Designing a minibinder for a DUF5615 domain

An arginine projects from the middle of a strand on the target, a DUF5615 domain-containing protein from a Chloroflexota bacterium. An 85-residue minibinder pairs a strand with this one and reaches the helices nearby. Every structure and binding effect here is computed, and none is measured.

Target sequence: MMATPALRFLADESCDFAVGRALRAVGYDVLAVSEVMRRSDDRALIDQAHREKRILLTEDKDFGWLVFVSHADSAGVILIRFPGNARQSLAESIKRTVSEQGQQLSGAFVVVQPGHVRINRKPSVASQASA

Starting binder: SAEEIIEGIRLPESDEDEDEMIRQLKNINYPGLKFIEVRKTKKEEVYYYQIDDYTFLRAEFYKKNGIPYEIFQILTKKELEEYLQ

This is the structural model for those sequences.
Amino acid sequence: MMATPALRFLADESCDFAVGRALRAVGYDVLAVSEVMRRSDDRALIDQAHREKRILLTEDKDFGWLVFVSHADSAGVILIRFPGNARQSLAESIKRTVSEQGQQLSGAFVVVQPGHVRINRKPSVASQASA
Amino acid sequence: SAEEIIEGIRLPESDEDEDEMIRQLKNINYPGLKFIEVRKTKKEEVYYYQIDDYTFLRAEFYKKNGIPYEIFQILTKKELEEYLQ
Repeated sequence: MMATPALRFLADESCDFAVGRALRAVGYDVLAVSEVMRRSDDRALIDQAHREKRILLTEDKDFGWLVFVSHADSAGVILIRFPGNARQSLAESIKRTVSEQGQQLSGAFVVVQPGHVRINRKPSVASQASA
Repeated sequence: SAEEIIEGIRLPESDEDEDEMIRQLKNINYPGLKFIEVRKTKKEEVYYYQIDDYTFLRAEFYKKNGIPYEIFQILTKKELEEYLQ
């Protein structure tokens, strides 16, 4: 049986820790900035995430947008917009979104809110150079 | 310009701007877009718009497990034609 390639993630410092734990619990590969005990700055970690095609999980709108527009071949961004009073549903909402959308999140700019998901899919490859 | 329209759809400045953008797409009154077609089923509504001569928008609205999704995709003319066949 041929399996769809698993999505991989980078959770930046702004991302609620419960999100990465929930994704790991169902088998996803999550690199969490808060856990790697690195001496290098965030740039080196972001460069690694880009090389490894990791979707950014962030609650920082400006950083998420910057990452998305800085690379034509961005692996994608999930911007989390949950107020404090909805936080208990955040991890489940991310798990559900990832499960339901799968590979369509790759290269997309995604906004996840309580009870609401907006996805800006990347253009199809018909207009992009394969080289 | 097409780039300004696309940026406004991908990253509205505020929650209020996002809500207004979605409302305008569903009411077929988003400034700068030319309406082409809407396809409605019990489960989803998909709007097709022209942004410029070469650039089109597919805006899909559906619910899954009670959760509303808005799916936006920028299309070439060929991709638009494939969807509308």

That arginine is the target's Arg118. Substitutions are always in the binder, and each variant is compared with the baseline, the best design up to that point.

1. Q: Which way does P12S/Y69W shift predicted affinity? A: Sharply downward. In the binder, Ser12 trades proline's contact with target Arg118 for a backbone hydrogen bond to target Arg81. Trp69 covers more of the target, reaching its Thr97 and Ile119, but lacks tyrosine's hydrogen bond to its Glu100. Extra bulk seems not to repay these losses, and the baseline stays.

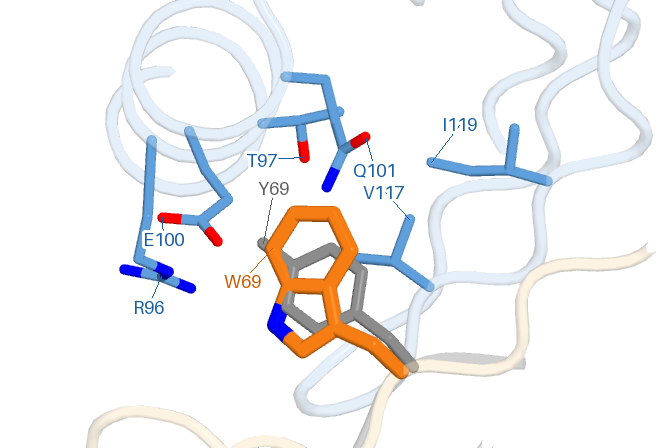
Y69W near target Thr97, Glu100, Gln101 and Ile119, with the old side chain gray, the new one orange and target residues blue. Dashes in these pictures mark polar contacts in a single prediction; some don't hold up in repeat predictions, and the text doesn't count them.

2. Q: Does the L11G/E70N variant hold the target as well as before? A: No, it is predicted to hold less well. Binder Leu11 rests against target Lys61, Trp65 and Phe109, a greasy patch that glycine leaves uncovered. Binder Asn70 keeps the strand pairing but loses glutamate's contacts with target His116 and Arg118. Either loss could matter, and neither substitution is kept.

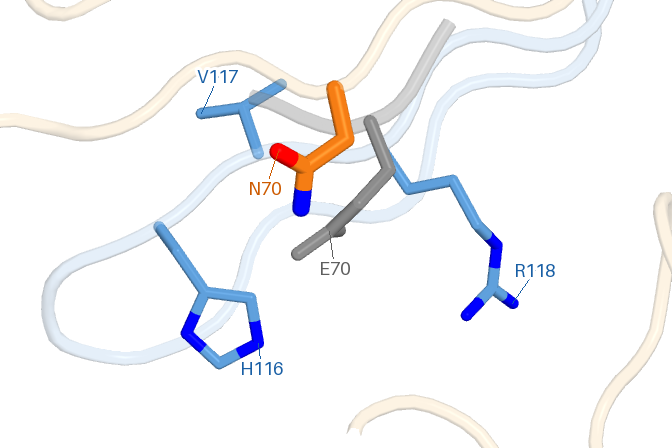
E70N beside target His116, Val117 and Arg118.

3. Q: Does L11W/F72Y damage the interface? A: Yes, binding likely suffers. Binder Trp11 meets the same neighbours as leucine, but binder Arg10 comes away from target Trp65, and binder Tyr72 loses phenylalanine's contact with target Asn120. The larger side chains may disturb the fit, so the baseline stands.

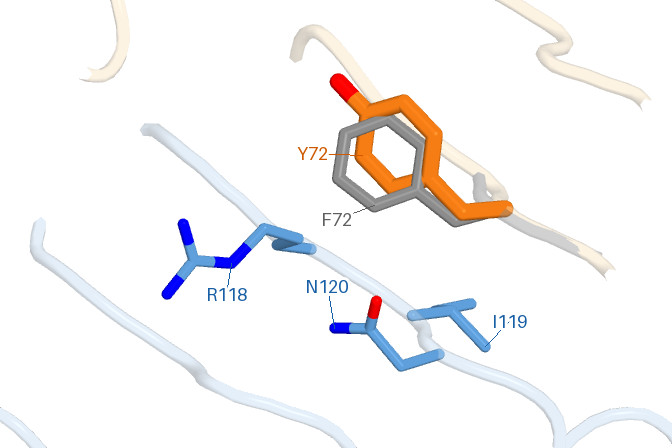
F72Y beside target Arg118, Ile119 and Asn120.

4. Q: Does E18Q/E70A make the binder stickier? A: No, it is modelled as less sticky and is set aside. In the binder's second helix, Glu18 forms salt bridges with target Arg81 and Arg118, whereas neutral Gln18 offers hydrogen bonds to target Gln113 and Arg118. Binder Ala70 keeps only its backbone bonds. Removing acids from this positive surface plausibly weakens the attraction.

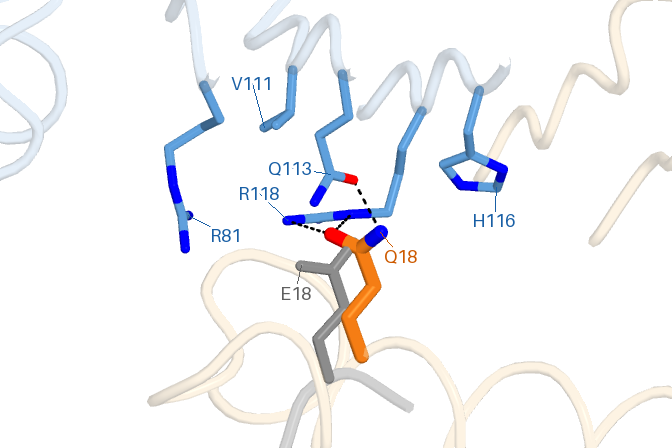
E18Q among target Arg81, Gln113 and Arg118.

5. Q: Would you expect D15L/Y62W to destabilise the complex? A: Yes, the predicted destabilisation is large. Binder Leu15 lies against target Arg81 and Gln113 but cannot replace aspartate's salt bridge to the arginine. On the binder's third strand, Trp62 only grazes target Gln101, to which tyrosine hydrogen-bonds. These positions appear to need polar groups, and both keep their original residues.

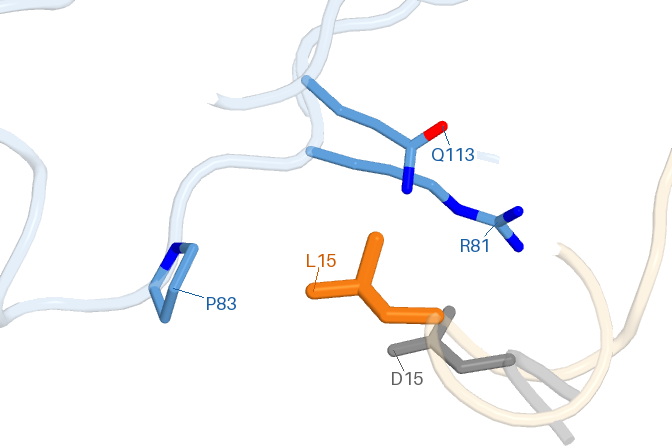
D15L near target Arg81, Pro83 and Gln113.

6. Q: In which direction does E13R/I71R move affinity? A: It likely drops steeply. Binder Arg13 loses the backbone hydrogen bond that Glu13 makes to target Lys61. Binder Arg71 still touches target Ile119 and gains a hydrogen bond to target Gln104, but puts its charge beside target Arg121. Repulsion is a likely cost, and the variant is dropped.

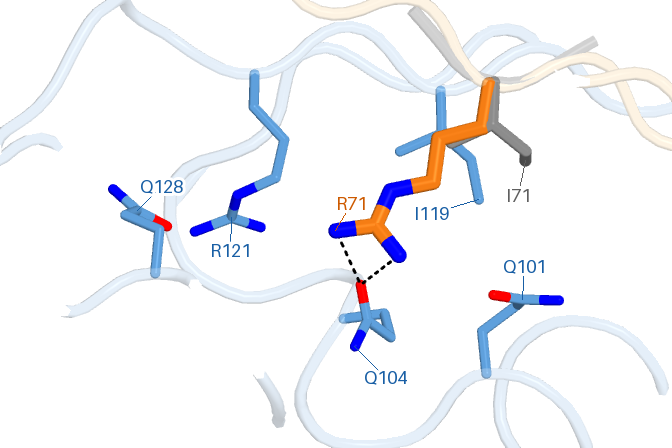
I71R near target Gln104, Ile119 and Arg121.

7. Q: Is the target held as firmly with L11R/K64D? A: No, the predicted hold is far weaker. Binder Arg11 retains target Trp65 but loses Lys61 and Phe109. Binder Asp64 gives up lysine's contact with target Glu100, and binder Asn65 loses its hydrogen bond there. Each new charge matches a nearby target charge, which probably works against it. The baseline is unchanged.

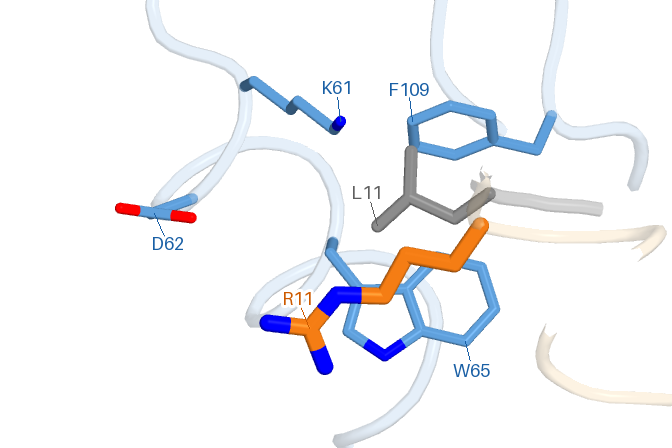
L11R near target Lys61, Trp65 and Phe109.

8. Q: Does Y69K/F72L harm the interface? A: Yes, binding likely suffers badly, and the variant is discarded. The binder's pairing strand loses the rings that lie against target Gln101 and Val117 (Tyr69) and target Arg118 and Asn120 (Phe72). No reliable bound arrangement emerges, so there are no new contacts to explain the result.

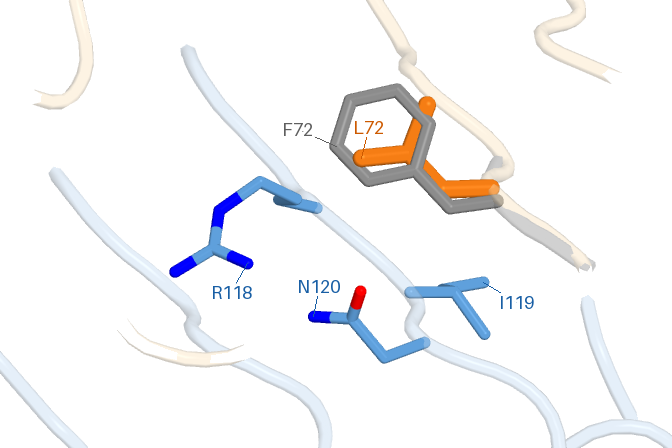
F72L with target Arg118, Ile119 and Asn120.

9. Q: Is the binder stickier with P12V/N65S? A: No, it is predicted to be less sticky. These binder loop residues keep their roles, Val12 touching target Arg118 and Ser65 hydrogen-bonding to target Glu100. Elsewhere, binder Ile67 and Ile71 slip from target Arg96 and Arg121, respectively. The local contacts do not explain the decline, and the baseline stays.

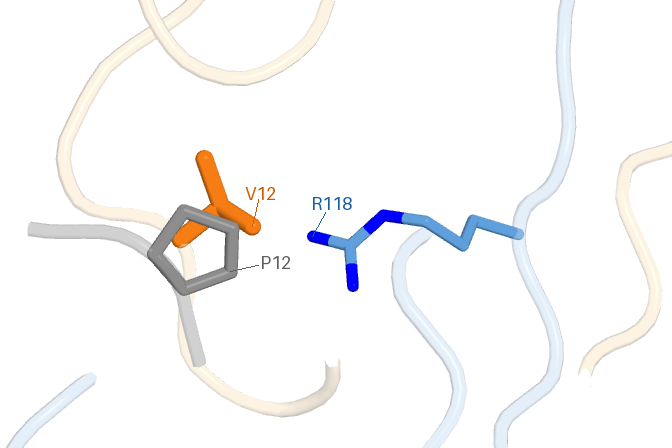
P12V beside target Arg118.

10. Q: Should Y69F/E79Q destabilise the complex? A: Yes, it is likely much less stable. Binder Phe69 still rests against target Gln101 and Val117 but has no hydroxyl for Glu100. In the binder's last helix, Gln79 exchanges target Ser124 for Pro123 and Ser127. The hydroxyl may matter, though its effect is not isolated. Neither substitution is kept.

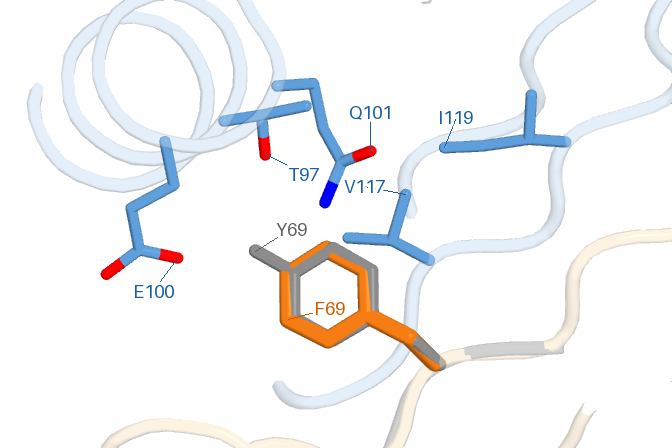
Y69F near target Glu100, Gln101 and Val117.

11. Q: Which way does E70L/I71D shift affinity? A: Neither way; affinity is likely about unchanged, so the baseline remains. Binder Leu70 loses the hydrogen bond to target His116 but, unlike asparagine or alanine, still lies against His116 and Arg118. Binder Asp71 gains a salt bridge to target Arg121. Either contact at 70 matters more than charge, or the new bridge offsets a loss.

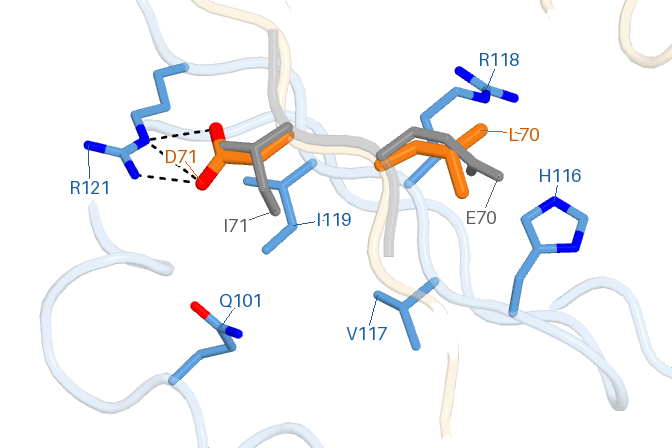
E70L/I71D along target His116, Arg118, Ile119 and Arg121.

12. Q: Does the E7S/E18K variant keep its grip on the target? A: No, it is predicted to hold far less well and is set aside. Binder Glu7 only brushes target Trp65, so serine gives up little. Binder Lys18 hydrogen-bonds to target Gln113 but loses glutamate's salt bridges, while binder Ile9 and Arg10 lose their backbone bonds to target Arg118. Charge reversal beside the target's arginines is the likelier cause.

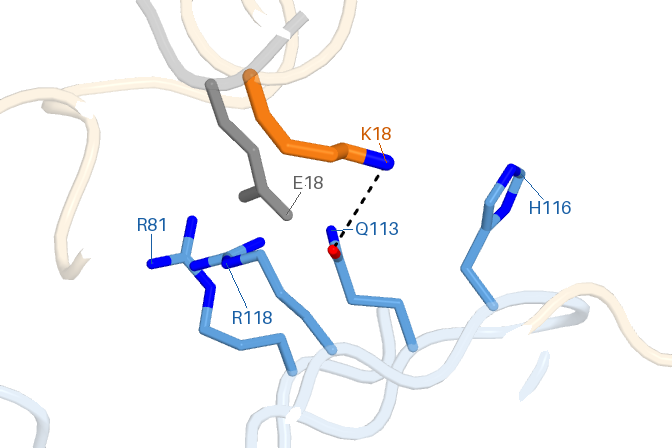
E18K among target Arg81, Gln113 and Arg118.

13. Q: Does P68Y/Q73E damage the interface? A: No, it likely benefits binding and becomes the baseline. Unlike proline, binder Tyr68 has a backbone NH, and the strand pairing now extends to target Gly115. Neighbouring binder Ile67 gains contact with target His116 and Val117, while binder Glu73 adds a salt bridge to target Arg121. Either substitution could contribute.

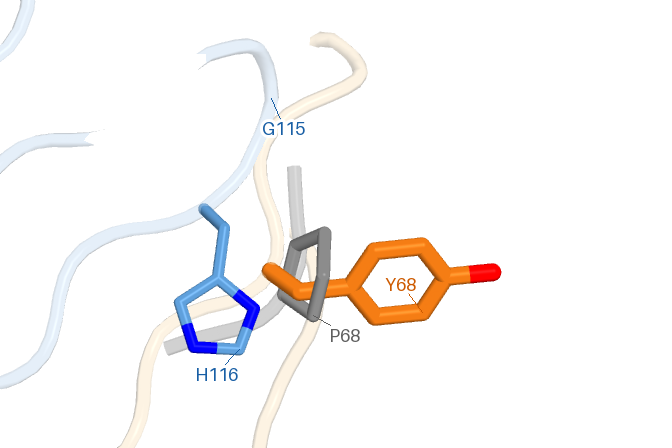
P68Y beside target Gly115 and His116.

14. Q: Does Y68F/Y69E make the binder stickier? A: No, it is modelled as less sticky, so both tyrosines stay. Binder Phe68 preserves the extended pairing. Binder Glu69 loses the ring's contacts with target Gln101 and Val117 and brings negative charge near target Glu100, which makes it the more probable cause.

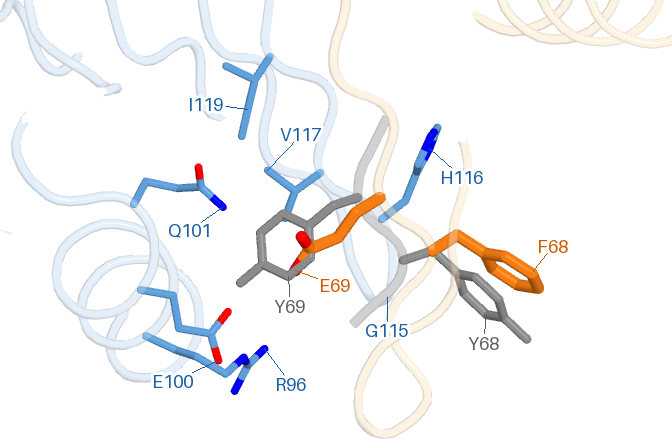
Y68F/Y69E near target Glu100, Gln101, Gly115 and Val117.

15. Q: Would you expect E7N/E73Q to destabilise the complex? A: No, the complex is likely stabilised, and this becomes the baseline. Binder Asn7 only skims target Trp65, and restoring binder Gln73 removes the salt bridge to target Arg121. Around target Glu100, hydrogen bonds from binder Asn65 and Tyr69 give way to one from Tyr62 and a salt bridge from Lys64. The substituted residues' own contacts do not explain the gain.

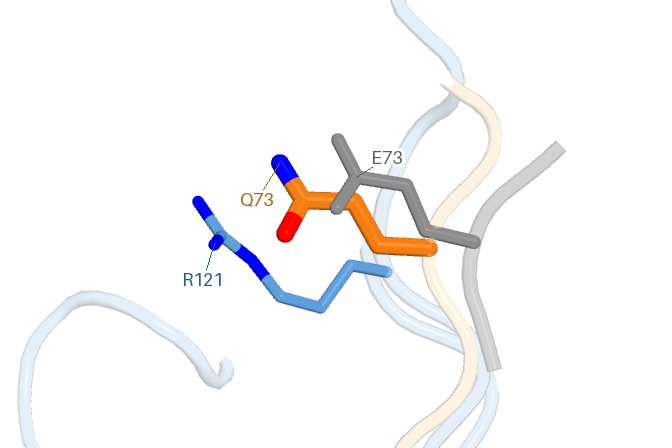
E73Q beside target Arg121.

16. Q: In which direction does E13W/M21K move affinity? A: Downward; affinity likely drops, and the baseline stays. Binder Trp13 leans on target Lys61 in place of a backbone hydrogen bond, and binder Lys21 loses methionine's faint contact with target Arg118. Binder Arg10 and Leu11 also leave target Trp65 and Phe109, respectively, suggesting that the loop is displaced.

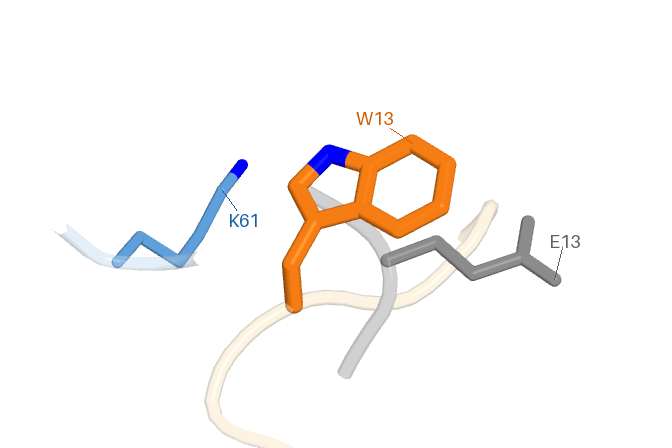
E13W beside target Lys61.

The best design is variant 15, which differs from the start only by E7N/P68Y and is predicted to bind far better, with a confidently modelled interface.

Final binder: SAEEIINGIRLPESDEDEDEMIRQLKNINYPGLKFIEVRKTKKEEVYYYQIDDYTFLRAEFYKKNGIYYEIFQILTKKELEEYLQ

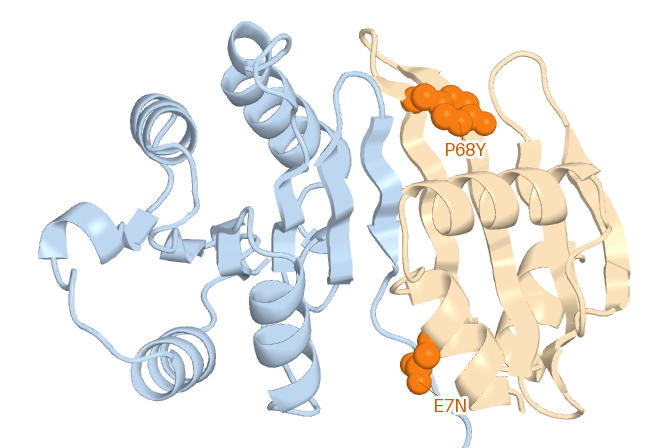
The final complex, with the target pale blue, the binder pale orange and side chains that differ from the start as orange spheres.

What does this target want? Substitutions came in pairs, so preferences at single positions are inferences. The predictions favor a binder strand at 68–72 paired with the target from Gly115 to Arg121, with a backbone NH at 68 in place of proline. Along it they favor tyrosine at 69, phenylalanine at 72 and a side chain at 70 that reaches target Arg118, such as glutamate or perhaps leucine. Isoleucine suits 71, aspartate is tolerated there alongside Leu70, and 73 needs no acid.

Beyond the strand, the predictions favor binder Leu11 against target Lys61, Trp65 and Phe109, with Pro12 and Glu13 retained in that loop. Acids at binder 15 and 18 suit target Arg81 and Arg118, and binder Tyr62 and Lys64 suit target Glu100 and Gln101. They disfavor positive charge near the target's arginines and Lys61, negative charge near its Glu100, and tryptophan at binder 11, 13, 62 or 69.